# Tuning a helical minibinder against an MmcQ/YjbR family protein

## The starting design

The starting design was a 72-residue helical minibinder directed at an MmcQ/YjbR family DNA-binding protein from Eubacteriales.

Target sequence: MKYEWLDEYLLSLPGAEKDYKPEWAWFRYMIRGKLFAAVCSPRGMKDAAYNGHDLVNLKCGPAEAELLRAQHPEILPGFYCDKRLWIACLLDGALPDRVLRDLCANSHRLVLEKLPKYVQREILGE

Starting binder sequence: QDVWEAMYDTLGRLGANMTSEDLEDMVDDSGITLAEYQQLEDAVDAGDTAKQERMVRKWLRRYRRKQRRAAQ

Structure prediction before any mutation:
């Protein structure tokens, strides 16, 4: 995989925990049980654009998601997620490291901010 | 029609008041398999609203059972 730093970076984000969802063959990265990133390798899907690629699903704002997809051919609508709120970044493309890192951090932020305020304070050590 | 949108429409017809986060939780944590999700995708492509309702109702029951256990 081109982005060897991805797993370690996702796990470095506050409150991040990793599990494996065998029903979907996903590696999930979660905050208090809420998904903020999923890594998978689709095969045999109806939409062939996902097949044969490792990808990471990330949460994104709807307007931002449209802009990112227009600018980056390696950014697709989220894979088996709400396509208004999630993007799929192909991990064998030309997306710069800094852009992918920022998207991961932003997904984490979006999920964190939806948690109850006292939980957010616990995760952030506040 | 996108499958995620079809789930919202179906849940609305079933009278379920679910947020985006609730639907994410249902799909993520109620034991729904990729094969089951793909069966719903097929029902959506075929316009088979009866099958969509049967499948989503089954998933909603799984979700509600999980929520009851978490509350105990």
């Amino acid at each position: 995989m081109k982005y060897e730093w991805l797993d370690e970076y996702l796990l470095s984000l506050p409150g991040a925990e990793k599990d494996y969802k065998p029903e979907w063959a996903w590696f999930r990265y979660m905050i208090r049980g809420k998904l903020f990133a999923a890594v998978c390798s689709p095969r045999g899907m109806k939409d062939a654009a996902y097949n044969g690629h490792d990808l990471v699903n990330l949460k994104c704002g709807p307007a931002e998601a449209e802009l990112l997809r227009a600018q980056h051919p390696e950014i697709l609508p989220g894979f088996y997620c709400d396509k208004r709120l999630w993007i799929a970044c192909l991990l064998d493309g030309a997306l710069p490291d800094r852009v992918l890192r920022d998207l991961c951090a932003n997904s984490h932020r979006l999920v964190l901010e939806k948690l109850p305020k006292y939980v957010q304070r616990e995760i952030l050590g506040e | 029609q996108d499958v995620w949108e079809a789930m919202y429409d179906t849940l609305g017809r079933l009278g379920a008041n679910m947020t985006s986060e609730d639907l994410e939780d249902m799909v993520d944590d109620s034991g729904i398999t990729l094969a089951e999700y793909q069966q719903l995708e097929d029902a959506v492509d075929a316009g088979d609203t009866a099958k969509q309702e049967r499948m989503v109702r089954k998933w909603l029951r799984r979700y509600r059972r999980k929520q009851r256990r978490a509350a105990q």

All structures and binding outcomes described here were computed, and none was measured in an experiment.

The binder met the target mainly through helices 2 and 3 and the loop between them. On helix 2, E21, E24, D25 and D29 formed salt bridges with target K114, K59, K34 and R28, respectively. On helix 3, L34 and Y37 lay against target W24 and Y80, Q38 and E41 hydrogen-bonded to that same tyrosine, and D42 and D45 paired with target K46. From helix 1, W4 rested on target C81 and D82.

Each variant was built on, and compared with, the best design so far, called the baseline. All changes refer to binder positions.

## E24D/D29E/D42P

E24D/D29E/D42P was predicted to be deleterious. Shortening binder E24 cost its salt bridge with target K59, although the aspartate still hydrogen-bonded to target W86. Binder E29 paired with target K34 in place of R28, and P42 lost the link to target K46. Proline lacks a backbone NH and may also have disturbed helix 3, but the individual effects could not be separated.

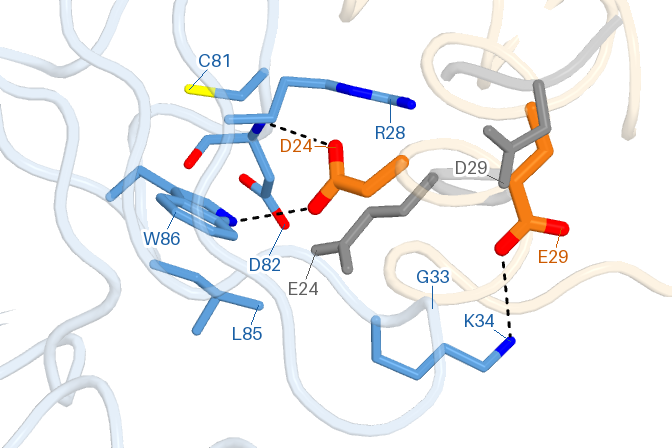
E24D and D29E near target K34, D82 and W86, with old side chains in gray, new ones in orange and target residues in blue. Here and below, any dashes link polar atoms that lie close in one sampled model; the text goes by what most predictions agree on, which may be fewer bonds.

## S20A/D28S/E41F

With S20A/D28S/E41F, predicted binding was essentially unchanged. Binder S20 had only grazed target L85, so alanine removed little. Binder S28 kept the backbone hydrogen bonds to target K21 and R28 and added a side-chain bond to the arginine. Binder F41 exchanged a hydrogen bond to target Y80 for packing against Y80 and K46. Gains and losses may have balanced, and the baseline stayed.

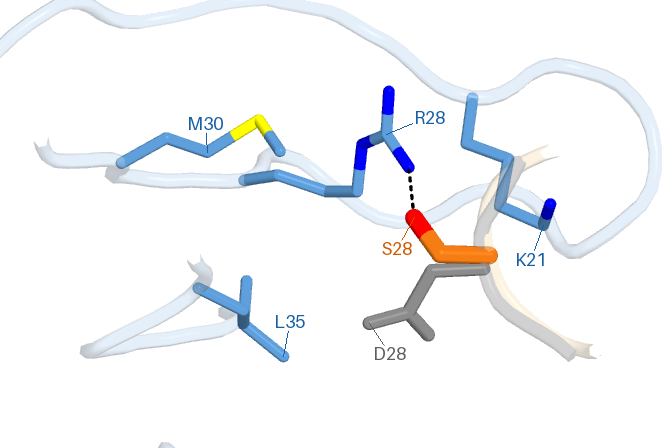
D28S beside target K21 and R28.

## E21Y

E21Y was predicted to be neutral and was not kept. The binder's glutamate on helix 2 had formed a salt bridge with target K114, whereas the tyrosine leaned on target K34. Either that salt bridge mattered little here or the new packing compensated for it.

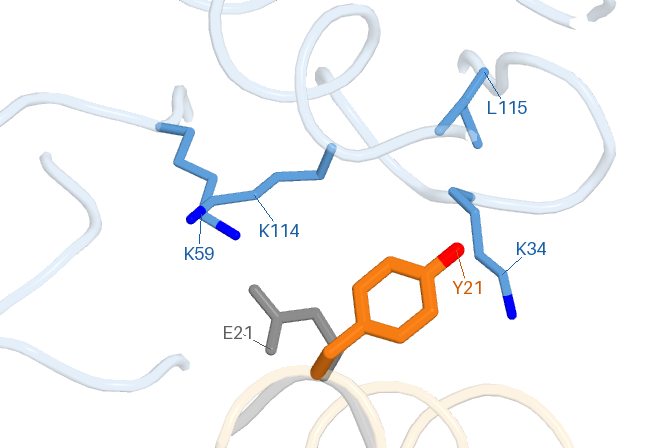
E21Y among target K34, K59 and K114.

## L34P/Y37Q/E41Q

L34P/Y37Q/E41Q scored far below the baseline. No reliable bound arrangement emerged, so the new contacts could not be read. All three original helix 3 residues had touched target Y80, and binder L34 and Y37 had also covered target W24. Removing so much nonpolar surface from an aromatic patch was a plausible cause, though no single change could be blamed.

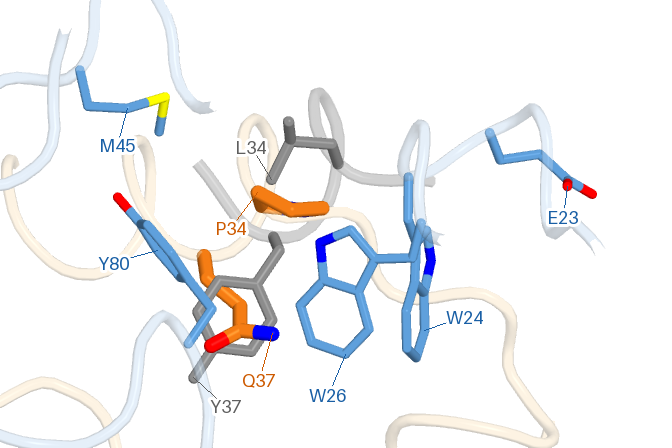
L34P and Y37Q with target W24 and Y80.

## D28S

On its own, D28S left predicted binding about the same. The binder's backbone still hydrogen-bonded to target K21, while the serine side chain took over the bond to target R28. A few contacts faded elsewhere, including those of binder T33 and L34 with target E23. Position 28 apparently did not need a negative charge, but serine was not adopted.

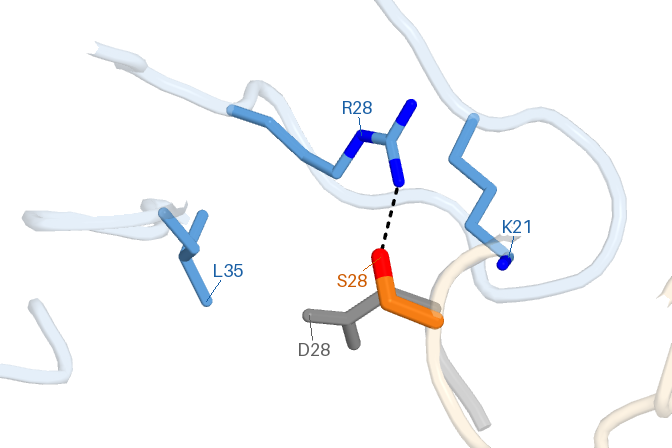
D28S with target K21, R28 and L35.

## W4M/E24N/Q38G

W4M/E24N/Q38G produced a large predicted loss, and its placement on the target was too uncertain to interpret. The changes removed the binder's ring against target C81 and D82, its charge facing target K59, and a side chain touching target Y80. Glycine also tends to destabilize helices. With three helices altered together, the cause remained unresolved.

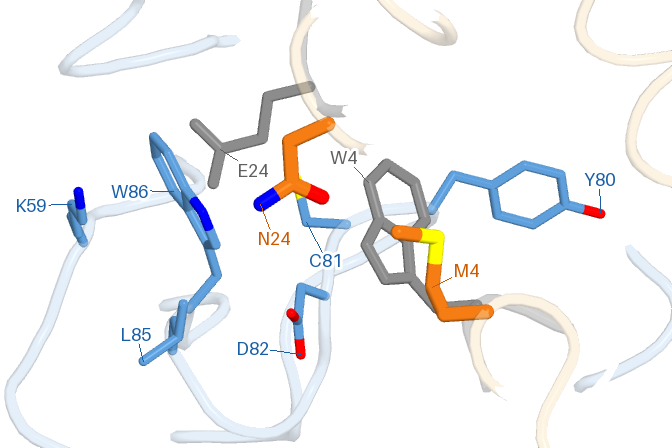
E24N and W4M near target K59, C81, D82 and W86.

## D42N

D42N scored about level with the baseline, which was retained. On binder helix 3, the salt bridge to target K46 became a hydrogen bond to the same lysine. A neutral polar group seemed sufficient, perhaps because binder D45 still supplied a negative partner.

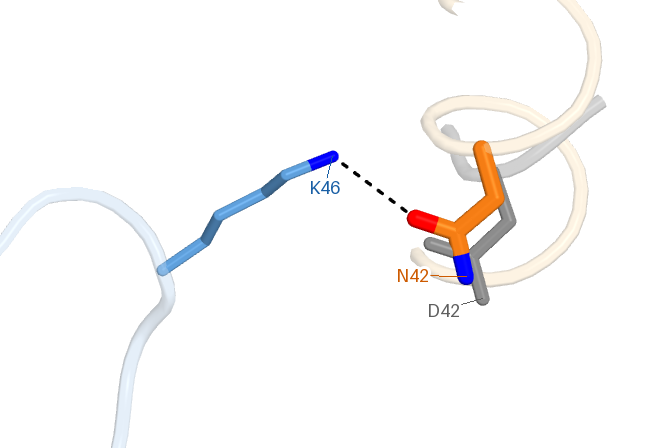
D42N facing target K46.

## W4Y

W4Y was predicted to be beneficial and became the baseline. Like the tryptophan, the tyrosine on binder helix 1 packed against target C81 and D82. Binder Y8 gained a hydrogen bond to target D82, while backbone bonds from binder V27 and L34 were lost. The smaller ring may have let helix 1 settle more favorably against this target loop.

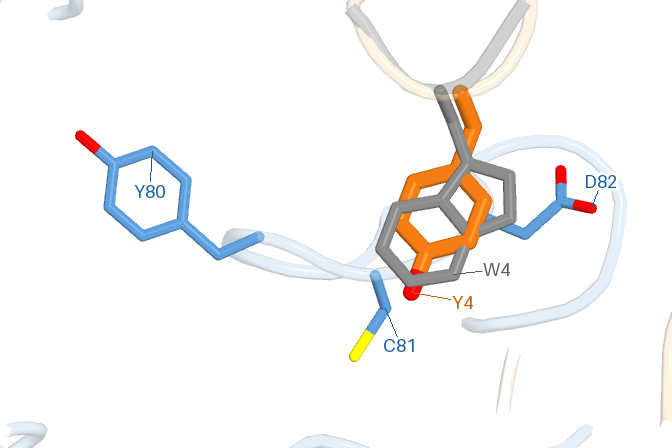
W4Y against target Y80, C81 and D82.

## D2F/L34E/D45N

D2F/L34E/D45N was a much poorer predicted binder. Binder F2 no longer touched target K83, and N45 lost the pairing with target K46. Binder E34 hydrogen-bonded to target E23 through the backbone and to Y80, but gave up leucine's packing on target W24. A carboxylate is costly to bury among aromatic rings, which may have contributed alongside the other two changes.

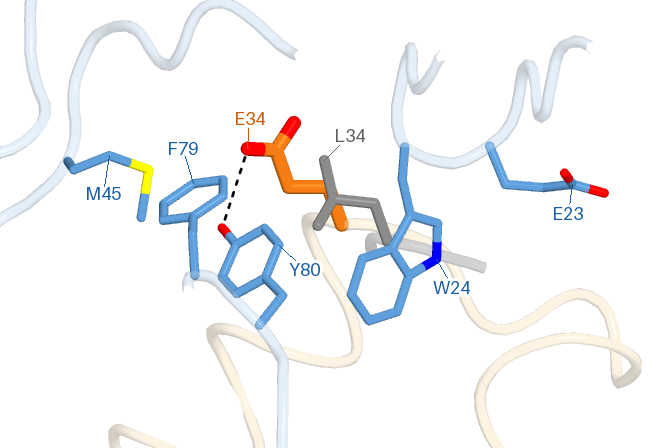
L34E near target E23, W24 and Y80.

## S20D

For S20D, the predicted effect was neutral, so serine stayed. The aspartate on binder helix 2 packed on target L85, which serine had scarcely reached, and formed a salt bridge with target R84. It also came close to the like-charged target D82, so repulsion may have offset the attraction.

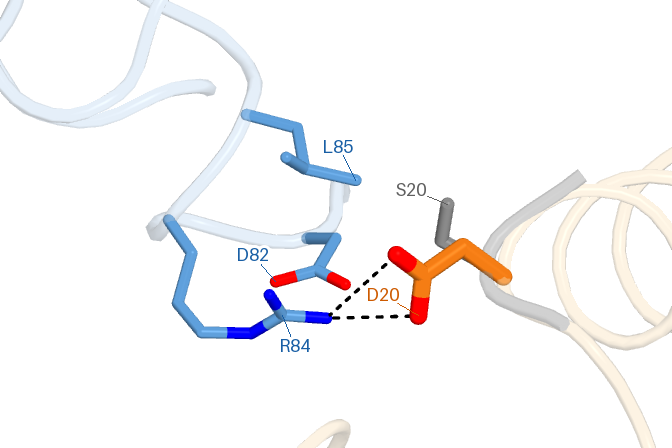
S20D beside target D82, R84 and L85.

## D2F

D2F alone reduced predicted binding. The aspartate near the binder's N terminus had rested against target K83, whereas phenylalanine found no lasting partner. An acidic group probably suited the lysine better than an exposed ring did. This change could therefore have explained part of the loss with D2F/L34E/D45N.

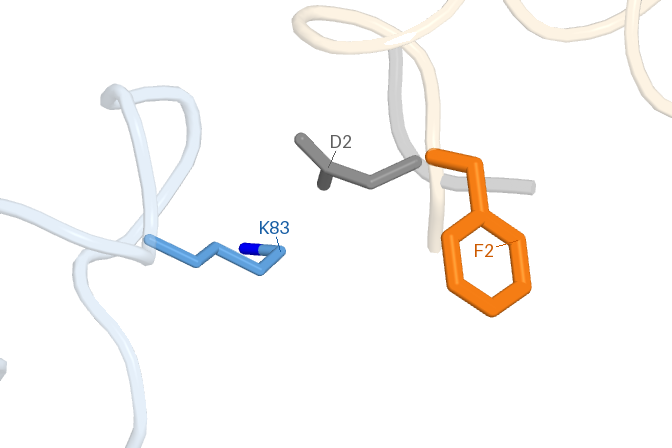
D2F near target K83.

## Y37V

Y37V brought a predicted gain and was carried forward with W4Y. Despite being much smaller, valine on binder helix 3 still packed on target W24 and Y80. Binder E41 now packed on target Y80 as well as hydrogen-bonding to it. A compact nonpolar side chain may have covered the patch while leaving its neighbor room to approach.

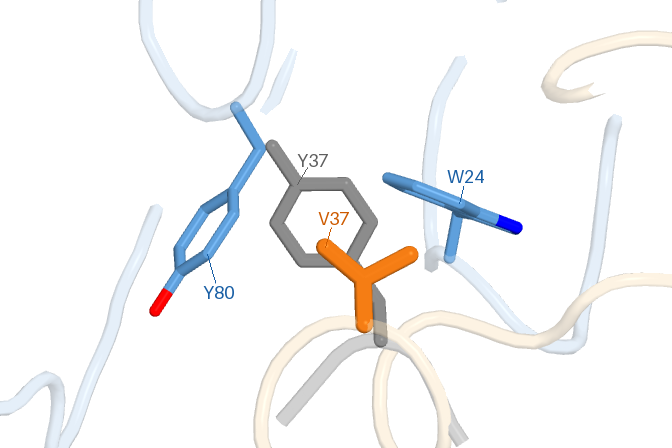
Y37V against target W24 and Y80.

## E21F

E21F scored below the baseline. The phenylalanine on binder helix 2 packed against target K34 and K114 but could not keep the salt bridge to the latter. Tyrosine had also lost that bridge without a predicted penalty, so charge alone did not explain the result. Its hydroxyl may have suited this polar site better, although it was tried on an earlier baseline.

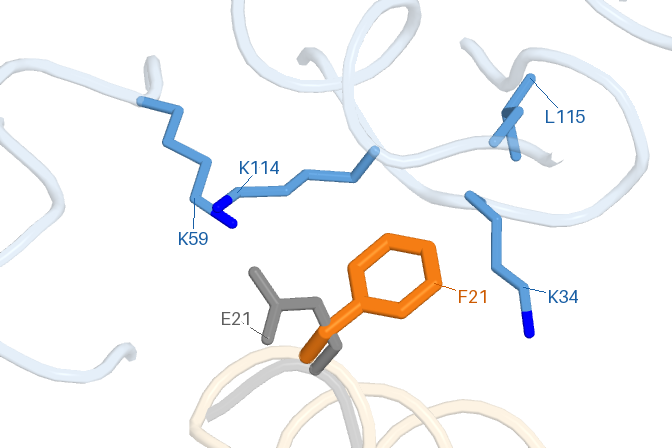
E21F among target K34, K59 and K114.

## E21D

Predicted binding was unchanged by E21D, and glutamate was retained. The shorter acid on the binder preserved the salt bridge to target K114 and also reached target K59. Either acid seemed to fit this cluster of lysines, and the added pairing brought no evident advantage.

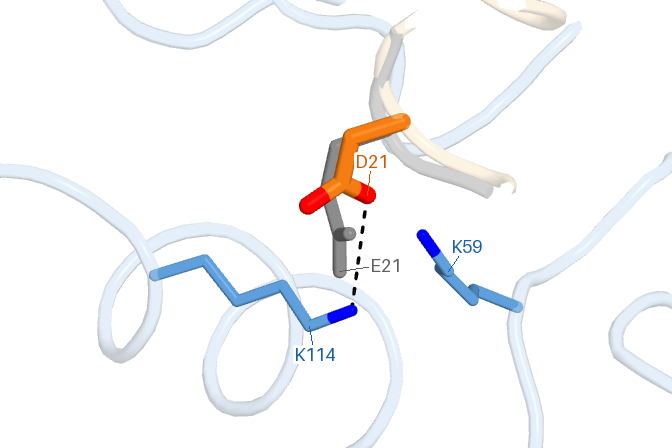
E21D with target K59 and K114.

## T49I

T49I made no appreciable difference to predicted binding and was set aside. Neither threonine nor isoleucine at this position on binder helix 4 had a persistent contact with the target, consistent with the lack of effect.

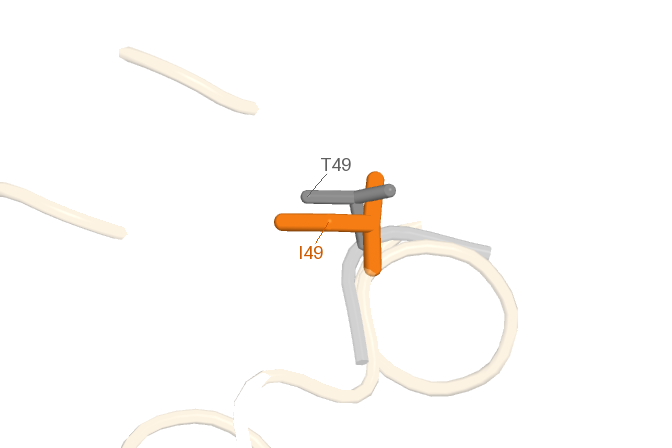
T49I, with no target residue close enough to be drawn.

## Y4M/S20Y/T33F

Y4M/S20Y/T33F was predicted to be strongly deleterious. Binder M4 moved from target C81 and D82 to Y80, while binder Y20 packed on target D82. Binder F33 touched target E23 as threonine had. Elsewhere, binder Y8 lost its hydrogen bond to target D82, and binder E21 and E24 lost their salt bridges. This suggested a broader shift of the interface that could not be assigned to one change.

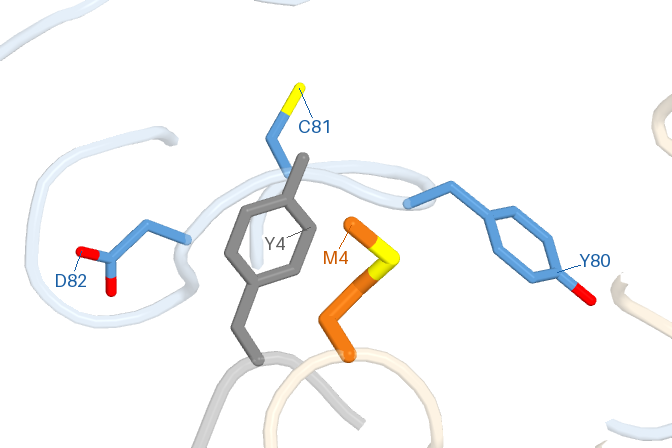
Y4M near target Y80, C81 and D82.

## E41G

E41G sharply reduced predicted binding. The binder's glutamate had both hydrogen-bonded to target Y80 and packed against it, and glycine did neither. Its flexibility may also have weakened helix 3. Since phenylalanine had been tolerated here within a combined variant, the position seemed to need a substantial side chain more than a charge.

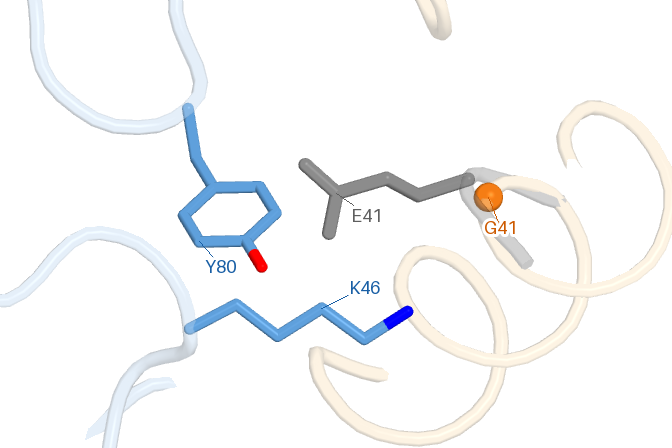
E41G with target K46 and Y80.

## D28N/D29N/R65A

D28N/D29N/R65A was a better predicted binder and became the baseline. Binder D28 had by then been bonding through its backbone only to target K21, and N28 reached target R28 too. Binder D29 had merely brushed target R28 and G33, whereas N29 hydrogen-bonded to the G33 backbone. An amide can donate a hydrogen bond where a carboxylate cannot, which may have helped. Position 65 on binder helix 4 had no stable target contact before or after. None of the three changes was isolated, so the gain belonged to the set.

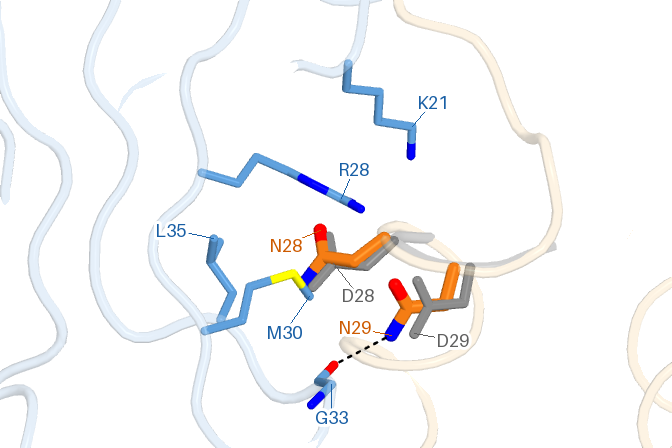
D28N and D29N near target K21, R28 and G33.

## The resulting design

The best design combined W4Y, Y37V and D28N/D29N/R65A. It scored far above the starting design in predicted binding, and its interface was modelled with confidence.

Final binder sequence: QDVYEAMYDTLGRLGANMTSEDLEDMVNNSGITLAEVQQLEDAVDAGDTAKQERMVRKWLRRYRAKQRRAAQ

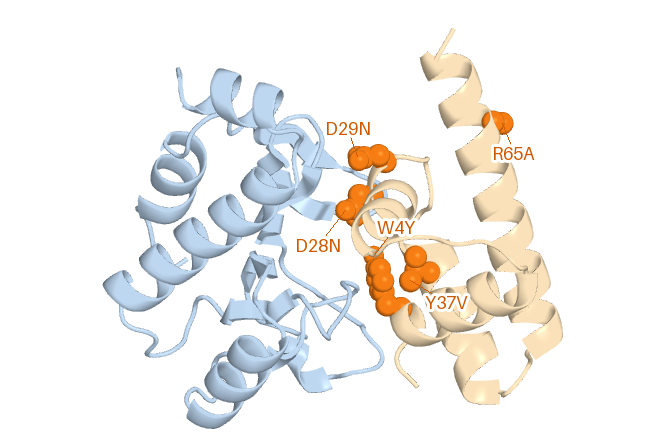
The whole final complex, with the target in pale blue, the binder in pale orange and side chains that differ from the start as orange spheres.

## What this target wants from a binder

The predictions favored close, largely nonpolar coverage of target W24 and Y80. Binder V27, L34 and V37 supplied it, with Q38 and a substantial side chain at position 41 also resting on the target tyrosine. At target C81 and D82, they favored tyrosine over tryptophan at binder position 4, supported by a hydrogen bond from binder Y8.

Around this core, the favored design placed binder D2, E21, E24, D25 and D45 against target K83, K114, K59, K34 and K46, respectively. Not every charge was needed: binder position 42 accepted asparagine, position 21 accepted tyrosine, and neutral amides at 28 and 29 were part of an improved set.

The predictions argued against glycine at binder position 41 and phenylalanine at positions 2 and 21. Proline or glycine elsewhere in helix 3, a charge at 34, methionine at 4 and replacement of E24 also warranted caution, though these appeared only in combined variants. Overall, the models favored a snug fit on the aromatic patch, with acidic or polar partners for the surrounding lysines.